# Varying a nanobody against the LeuA allosteric domain

An arginine stands out from a strand of this target, a positive charge beside a broad patch of aromatic and other hydrophobic side chains. The target is the allosteric (dimerisation) domain-containing protein of the 2-isopropylmalate synthase LeuA from Gordonia, and the binder was a nanobody of 115 residues. All structures and outcomes here were computed, and none was measured in an assay.

Target sequence: MDWNGFTSTYAPEGSIRLGSWTIEPAARDQIDCRATLSIDDRTMSLHAKASGPISAMTSMLYDIGAPIQILSLHQRTSGDQVITFLLCENDDRQCWAAGFGASSDEASVNALIAGANRLLPTARL

Starting nanobody: QLQLVESGGGLVQAGGSMRLSCAASRNFDFFEMGWHRQAPGKQRELVAKIFYGFDDYADSVKGRFTISRDNTKNTVYLQMNSLKVEDTAVYYCAAEDFFTSELYWGQGTQVTVSS

Modelled complex:
């Protein structure tokens, strides 16, 4: 499969798209994460306190009606890019999803959004 | 279960170019593909690796060698330019399963660079 086939399968665009996101330290080893998520033609601003960026994005996805559980995580680095594969689950449905970025956190957050799009392709939230 | 067959090796003069090919017995969609080499009396070393649009190179070959893949032929290539005598080695194609880290090796092809 070529790059376009791979990305369309494991890192598809879909109803949920990540806009900006920021992470700041918070009390008690937590972070404050703020993000914009687009759902179809609607943009939402979200905030979560969590122990890390993946947990924060999971919480945000839950809040928009796209609950995703992570069953497995694999990462590799090539040059200045990180690739994350997540085994994602919603109820009894599972899929692998991929995400890319300059950091482990960026790649993982992108993989999580791809997983939500793969598992909930009709998600009108 | 994945079989790899290298071809394209041979004798080349220093400063010359050569392209190696590695044919896989099936698609390698979830494999990181690579080229390794082993000179006489030395340990096998990574030359280059590729996973879709992500590639990496040993410092000794950066700027001279290019790894690439052809998805329609289940084939990986190593384009070697500006060859040096120290590039003389047996070149092996390798495939690493992205999830399990299981490694598969080809039989190797000899590259000899003469001065």

Residues are numbered sequentially along each chain, without an antibody scheme. At the start, binder E32 and E96 formed salt bridges with that arginine, target R76. The binder's CDR1 loop also touched target M1 and Y10, CDR2 stretched from the target's first residues to its strands, and CDR3 lay against target H74, F85 and W96.

Each trial mutated the template, meaning the best binder so far, and was compared with it.

## Trial 1: D55T

Modelling D55T against the target placed it above the starting template. In CDR2, D55 had made a backbone hydrogen bond to target S78, whereas threonine only grazed target S78 and G79. Elsewhere, binder S101 gained a hydrogen bond to target R76, and binder F51 lost contact with target F6. The local contacts do not explain the gain, which may have been indirect. D55T was carried forward.

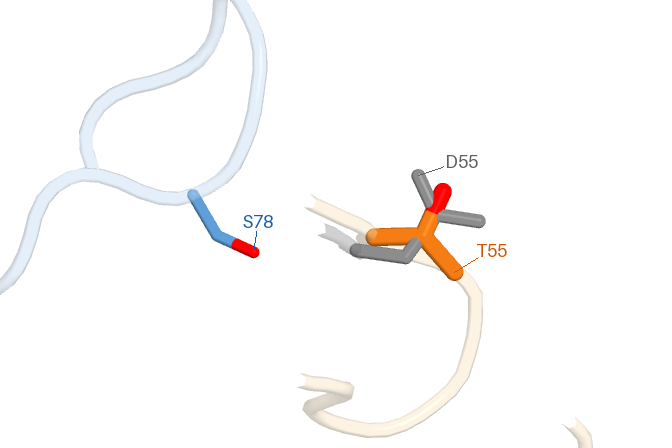
D55T beside target S78, with the old side chain in gray, the new one in orange and the target in blue. Each close-up shows one of several predicted models, with close polar atoms joined by dashes; the text counts only contacts that most of the models share.

## Trial 2: E32D

With E32D in place, the binder was predicted to roughly match the template. In this template, E32 of CDR1 only brushed target T77 and S78. The shorter aspartate kept the charge and formed a salt bridge with target R76, but binder E96 stopped packing against that arginine. These and other exchanges of contacts may have cancelled out, and the template kept E32.

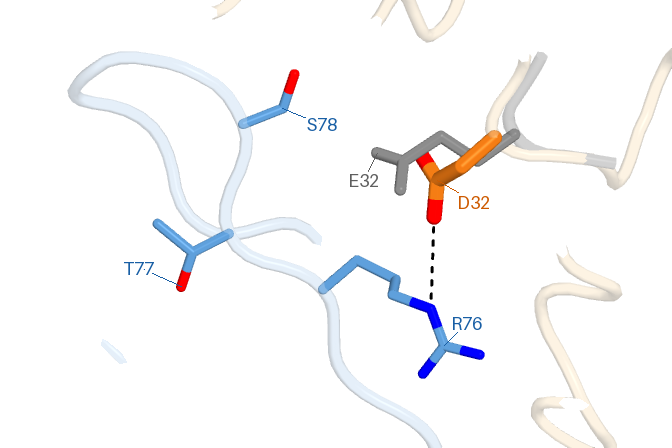
E32D with target R76, T77 and S78.

## Trial 3: F54Y, T55S and F99M

Carrying F54Y, T55S and F99M, the binder was impaired in predicted binding relative to the template. Binder F54 had rested against target W3, S78, Q81, I83 and F100, and binder F99 against target H74, F85 and W96. The variant could not be placed reliably. An added hydroxyl at position 54 or a missing ring at 99 could have disturbed these patches, but no single mutation can be blamed. None was kept.

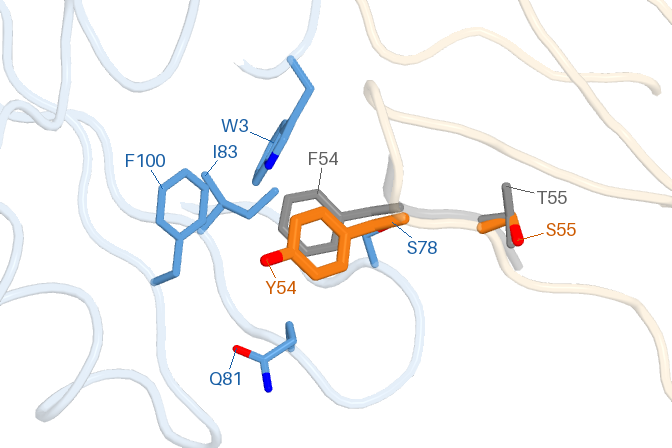
F54Y and T55S with target W3, S78, Q81, I83 and F100.

## Trial 4: Y52V

When the binder took on Y52V, the result was a predicted loss of binding. The CDR2 tyrosine had spanned target M1, D2, W3 and F6, and the variant had no dependable pose. A short, branched valine probably could not cover the same surface. Y52 stayed.

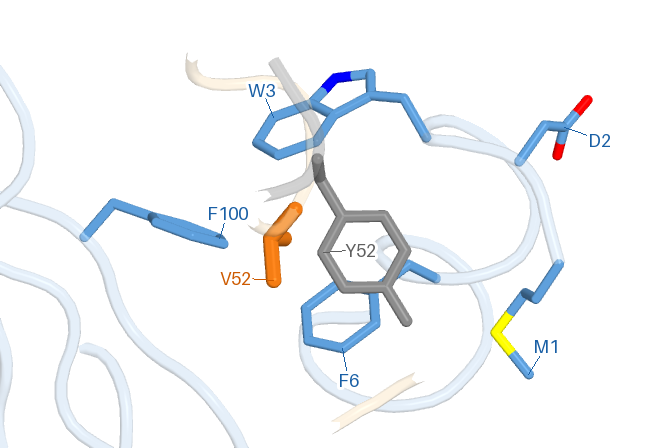
Y52V with target M1, D2, W3, F6 and F100.

## Trial 5: F98I

Mutated by F98I, the binder was expected to bind about as strongly as the template. In CDR3, F98 had lain across target H74, Q75, R76, I83 and F85, while isoleucine touched only target F6 and F85. Binder F30 and F51 also gained contact with target F6, which perhaps compensated for the smaller side chain. The template kept F98.

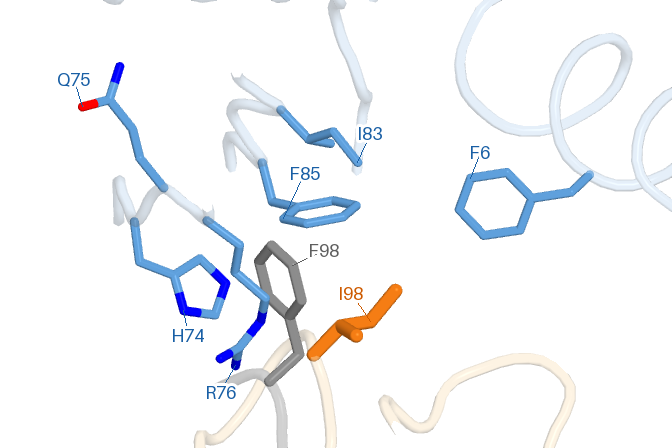
F98I with target F6, H74, Q75, R76, I83 and F85.

## Trial 6: Y52P

Applied to the template, Y52P was predicted to be highly detrimental to binding. No trustworthy pose emerged. Proline removed the aromatic ring that had covered target M1, D2, W3 and F6. It also restricts the backbone and lacks an amide hydrogen, so it may have distorted CDR2 as well. The mutation was dropped.

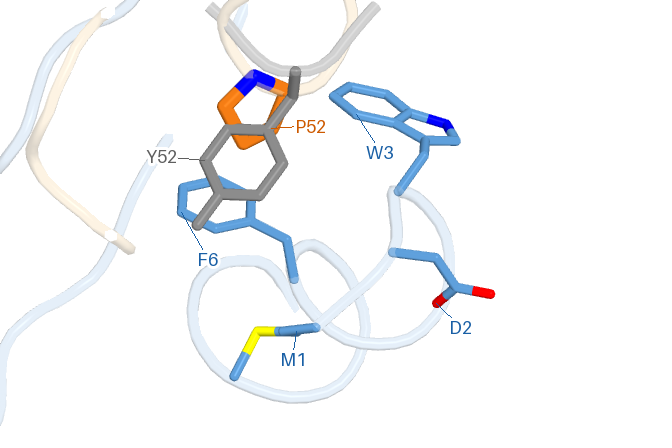
Y52P with target M1, D2, W3 and F6.

## Trial 7: Y52W, D97Y and F99S

Modelling Y52W, D97Y and F99S together placed the variant below the template. The set enlarged the ring beside target W3, replaced an aspartate that had a backbone hydrogen bond to target R76, and removed the ring beside target W96. The new pose was uncertain, so crowding, lost charge and lost packing all remained possible causes. The template was unchanged.

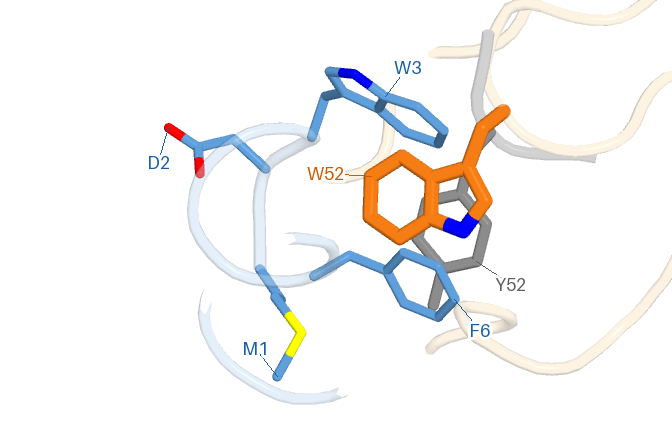
Y52W with target M1, D2, W3 and F6.

## Trial 8: G53W

With G53W in place, the binder was predicted to underperform the template by a wide margin. This CDR2 glycine had made only glancing contact with target W3, and the variant could not be positioned with confidence. The bulky indole may have found no room between binder Y52 and F54. It was not kept.

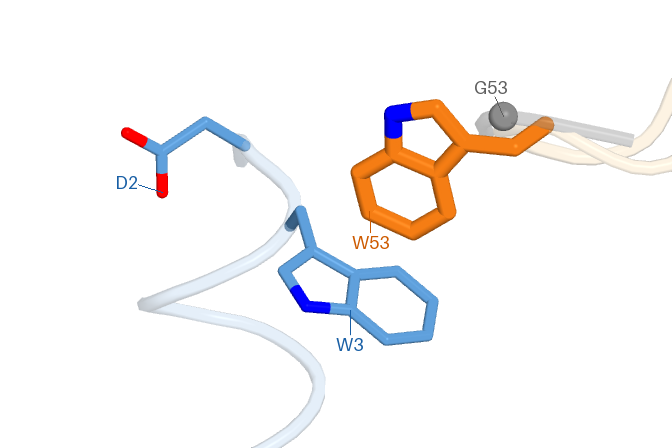
G53W with target D2 and W3.

## Trial 9: Y52F, G53I and F98W

Carrying Y52F, G53I and F98W, the binder was improved in predicted binding over the template. F52 retained the tyrosine's partners, and I53 packed against target W3, which glycine had scarcely reached. W98 kept the contacts with target H74, Q75, R76, I83 and F85 and added a backbone hydrogen bond to R76. Binder F30 gained contact with target F6, while binder F54 lost its backbone hydrogen bond to target S78.

Burying more hydrophobic surface is a plausible explanation, although this trial could not divide the credit. All three mutations joined D55T in the template.

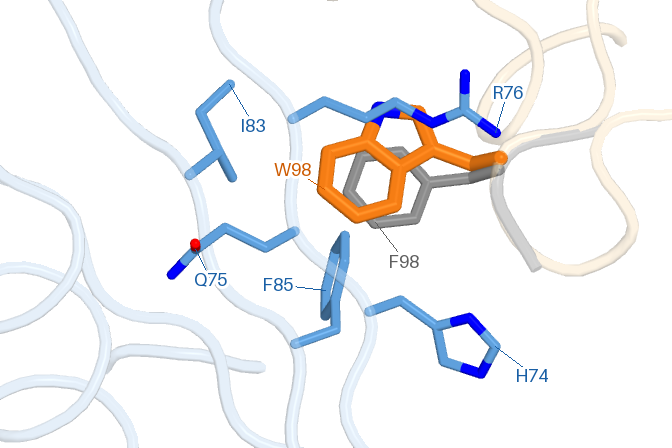
F98W with target H74, Q75, R76, I83 and F85.

## Trial 10: E32Q

When the binder took on E32Q, the result was a large loss of predicted binding. E32 had merely skimmed target S78, and the variant had no reliable pose, so direct contacts do not explain the drop. Since aspartate had been tolerated earlier, a negative charge here may help to complement target R76. E32 was retained.

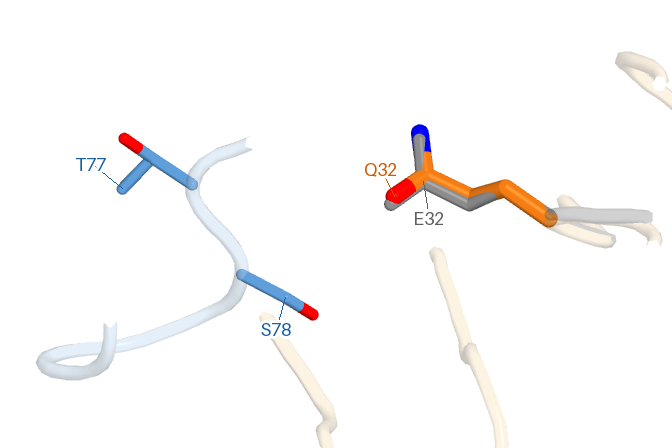
E32Q with target T77 and S78, the variant laid onto the earlier design's pose.

## Trial 11: W98I

Mutated by W98I, the binder was expected to bind less strongly. Isoleucine still touched target R76 and F85 but gave up H74, Q75 and I83. The backbone hydrogen bonds from binder positions 97 and 98 to target R76 also disappeared. Isoleucine had matched phenylalanine in an earlier template, so its falling short here suggests that the broad indole offered something more than either. W98 stayed.

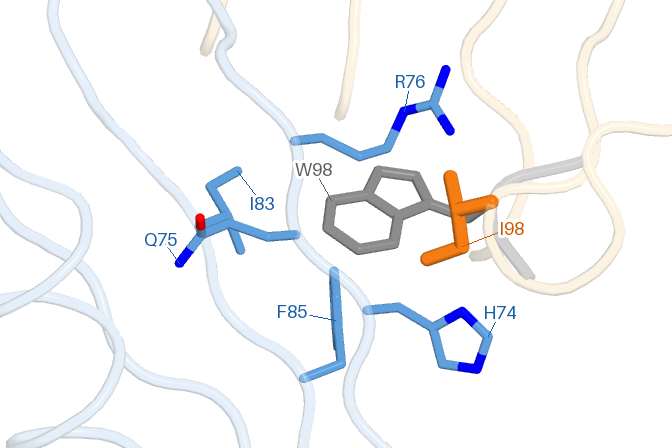
W98I with target H74, Q75, R76, I83 and F85.

## Trial 12: F52M

Applied to the template, F52M was predicted to be severely detrimental to binding. The phenyl ring had lain against target M1, D2, W3 and F6, and the variant's placement was unresolved. Methionine is hydrophobic but flexible, which suggests that this surface favored a flat, rigid ring over hydrophobicity alone. The mutation was set aside.

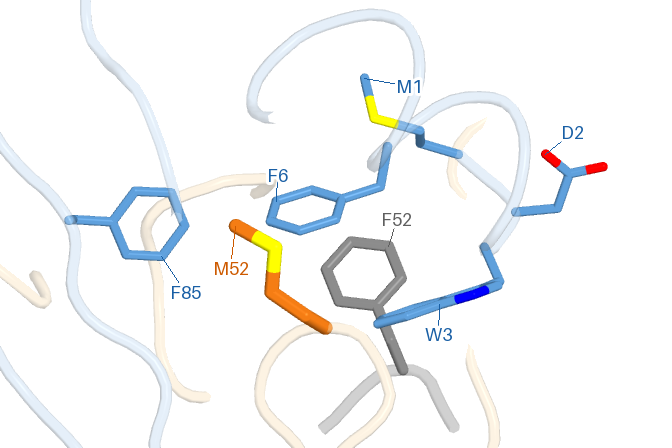
F52M with target M1, D2, W3, F6 and F85.

## Trial 13: F52L, D97G and W98F

Modelling F52L, D97G and W98F together placed the variant far below the template. There was no dependable pose to inspect. Leucine removed the ring at position 52, glycine may have loosened CDR3 where it bonded to target R76, and phenylalanine shrank the ring at 98. The result agreed with the other nonaromatic replacements at 52 but did not isolate that cause. None was carried forward.

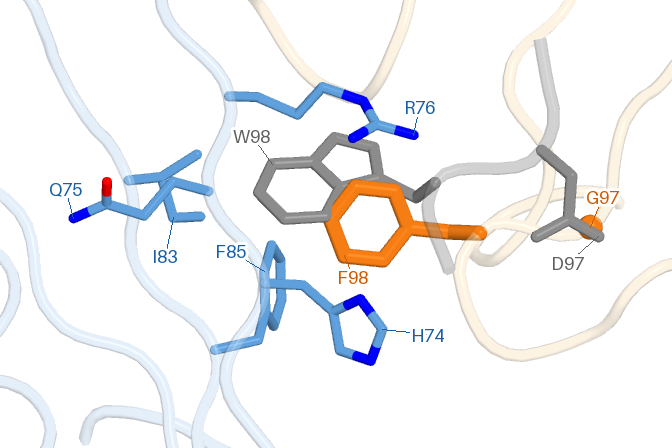
W98F and D97G with target H74, Q75, R76, I83 and F85.

## Trial 14: F52Y

With F52Y in place, the binder was predicted to outperform the template. Both rings touched target M1, D2, W3 and F6. Binder N71 gained contact with target D2 and lost its hydrogen bond to the target M1 backbone, and binder F30 lost contact with target F6. These changes do not clearly explain the hydroxyl's benefit.

Y52 returned to the template. Its advantage suggests that the gain in trial 9 came from G53I, F98W or both, and shows why mutations accepted as a group are worth testing singly.

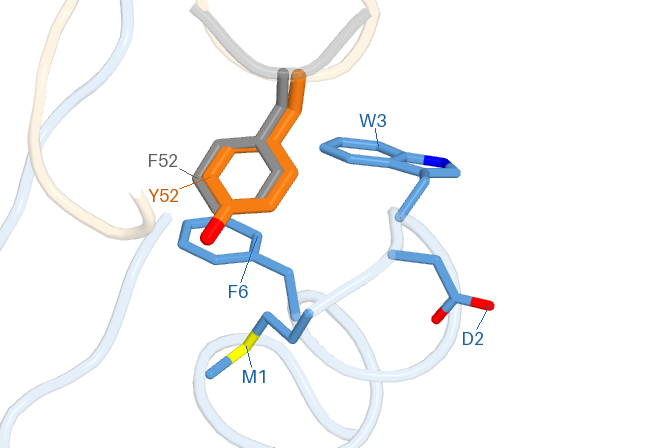
F52Y with target M1, D2, W3 and F6.

## Trial 15: I53L, F54M and D56Y

Carrying I53L, F54M and D56Y, the binder was greatly impaired in predicted binding. Within CDR2, L53 still touched target W3, and M54 kept target W3, S78, Q81 and I83 but lost F100. Y56 found no stable partner where aspartate had grazed target G79. Losing the ring at 54 may have mattered, but these modest contact changes neither account for so large a drop nor single out one mutation. The set was discarded.

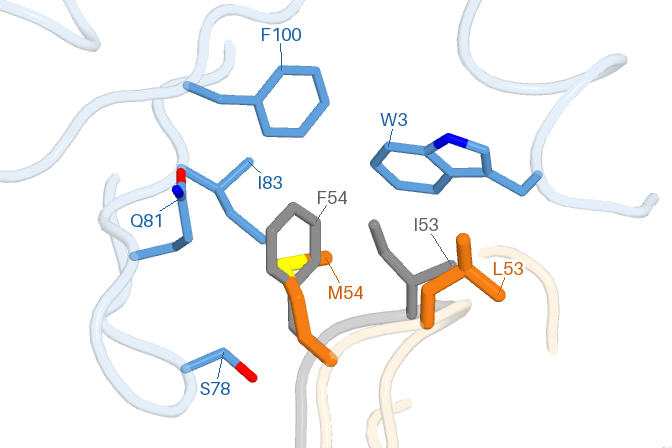
F54M and I53L with target W3, S78, Q81, I83 and F100.

## Trial 16: D29E

When the binder took on D29E, the result was a loss of computed binding. In CDR1, D29 had both touched target M1 and hydrogen bonded to its backbone. Glutamate kept the contact without the bond. In the binder framework, R69 also lost its bond to that backbone, although N71 gained one. With charge unchanged, the extra methylene probably put the carboxylate out of position. D29 stayed.

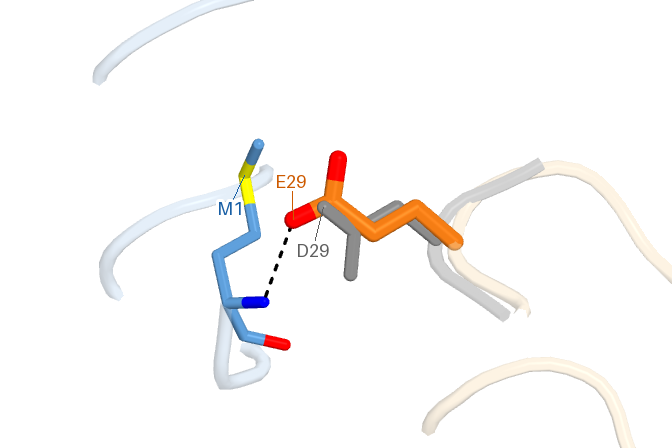
D29E with target M1.

## Trial 17: F99Q

Mutated by F99Q, the binder was expected to bind far less strongly. The CDR3 phenylalanine had nestled against target H74, F85 and W96, whereas glutamine touched target L87 instead. The whole pose shifted, and despite some new contacts, binder D29 lost its hold on target M1. A polar amide seemed a poor substitute in an aromatic cluster that may help set the binder's orientation. It was not adopted.

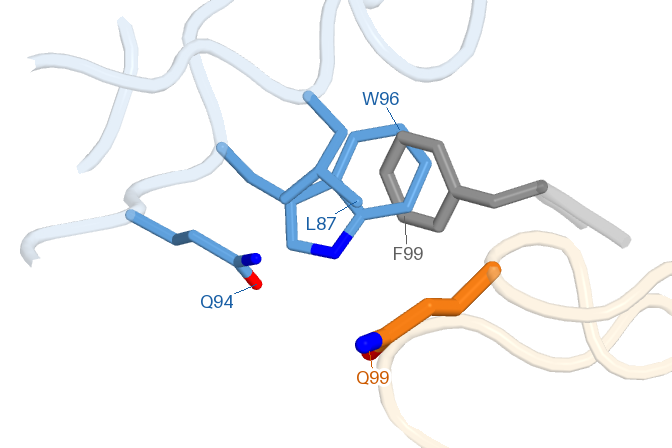
F99Q with target L87, Q94 and W96, the old binder laid onto the new pose.

## Trial 18: D29M

Applied to the template, D29M was predicted to be detrimental to binding. As with glutamate, contact with target M1 survived, but the hydrogen bonds from binder positions 29 and 69 to its backbone were lost while binder N71 gained one. Two longer side chains, one charged and one nonpolar, thus behaved alike, pointing to a need for aspartate's short polar reach. The template kept D29.

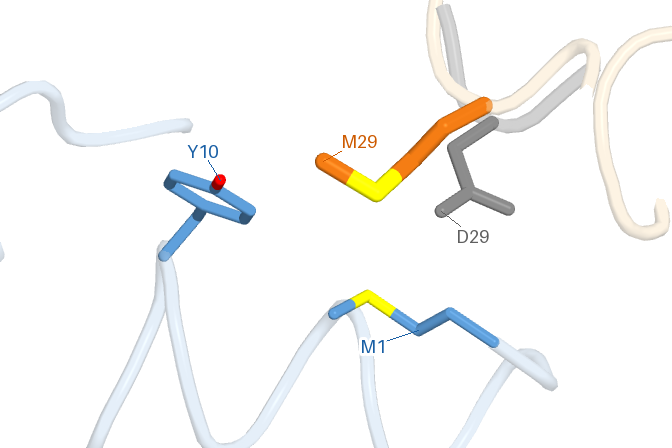
D29M with target M1 and Y10.

## Trial 19: F99Y

Modelling F99Y against the target placed it far below the template. Tyrosine touched target L87 and W96 and hydrogen bonded to W96, but it left target H74 and F85. Farther away, binder F51 lost target I83 and binder F54 lost target F100. Accommodating the hydroxyl apparently displaced the ring, at a cost that the new hydrogen bond did not repay. F99 was retained.

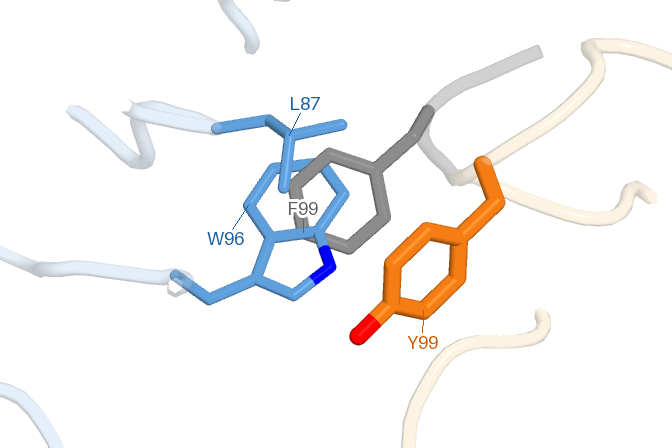
F99Y with target L87 and W96, the old binder laid onto the new pose.

## The design with D55T, G53I and F98W

The best design overall was the template from trial 14, which differed from the start by D55T, G53I and F98W. It ranked far above the starting nanobody in predicted binding, and its interface was modelled with confidence.

Final sequence: QLQLVESGGGLVQAGGSMRLSCAASRNFDFFEMGWHRQAPGKQRELVAKIFYIFTDYADSVKGRFTISRDNTKNTVYLQMNSLKVEDTAVYYCAAEDWFTSELYWGQGTQVTVSS

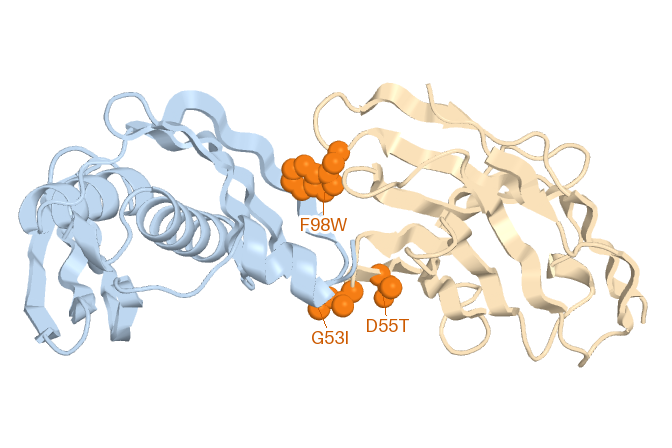
The whole final complex, with the target in pale blue, the binder in pale orange and the side chains that differ from the start as orange spheres.

## What this target wants from a binder

The predictions favored an interface carried by aromatic side chains in CDR2 and CDR3. At binder position 52, tyrosine did best over target M1, D2, W3 and F6, with phenylalanine a weaker alternative. Binder F54 bridged target W3 and the strands, supported by binder F30 and F51 around target F85. Tryptophan was preferred at binder position 98, along target H74 to R76, and phenylalanine at 99, against target H74, F85 and W96. Binder I53 fitted against target W3, though its contribution was never isolated, and threonine was favored over aspartate at 55.

Around this core, the predictions favored specific polar groups: aspartate at binder position 29 for the target M1 backbone, and an acidic residue at 32. Target R76 was held by a salt bridge from binder E96 and hydrogen bonds from binder S101 and the backbone of D97 and W98.

They disfavored valine, proline or methionine at binder position 52, tryptophan at 53, glutamine at 32, longer side chains at 29 and polar groups at 99. Even a conservative change depended on its setting, since the same hydroxyl that improved predicted binding at position 52 sharply reduced it at 99.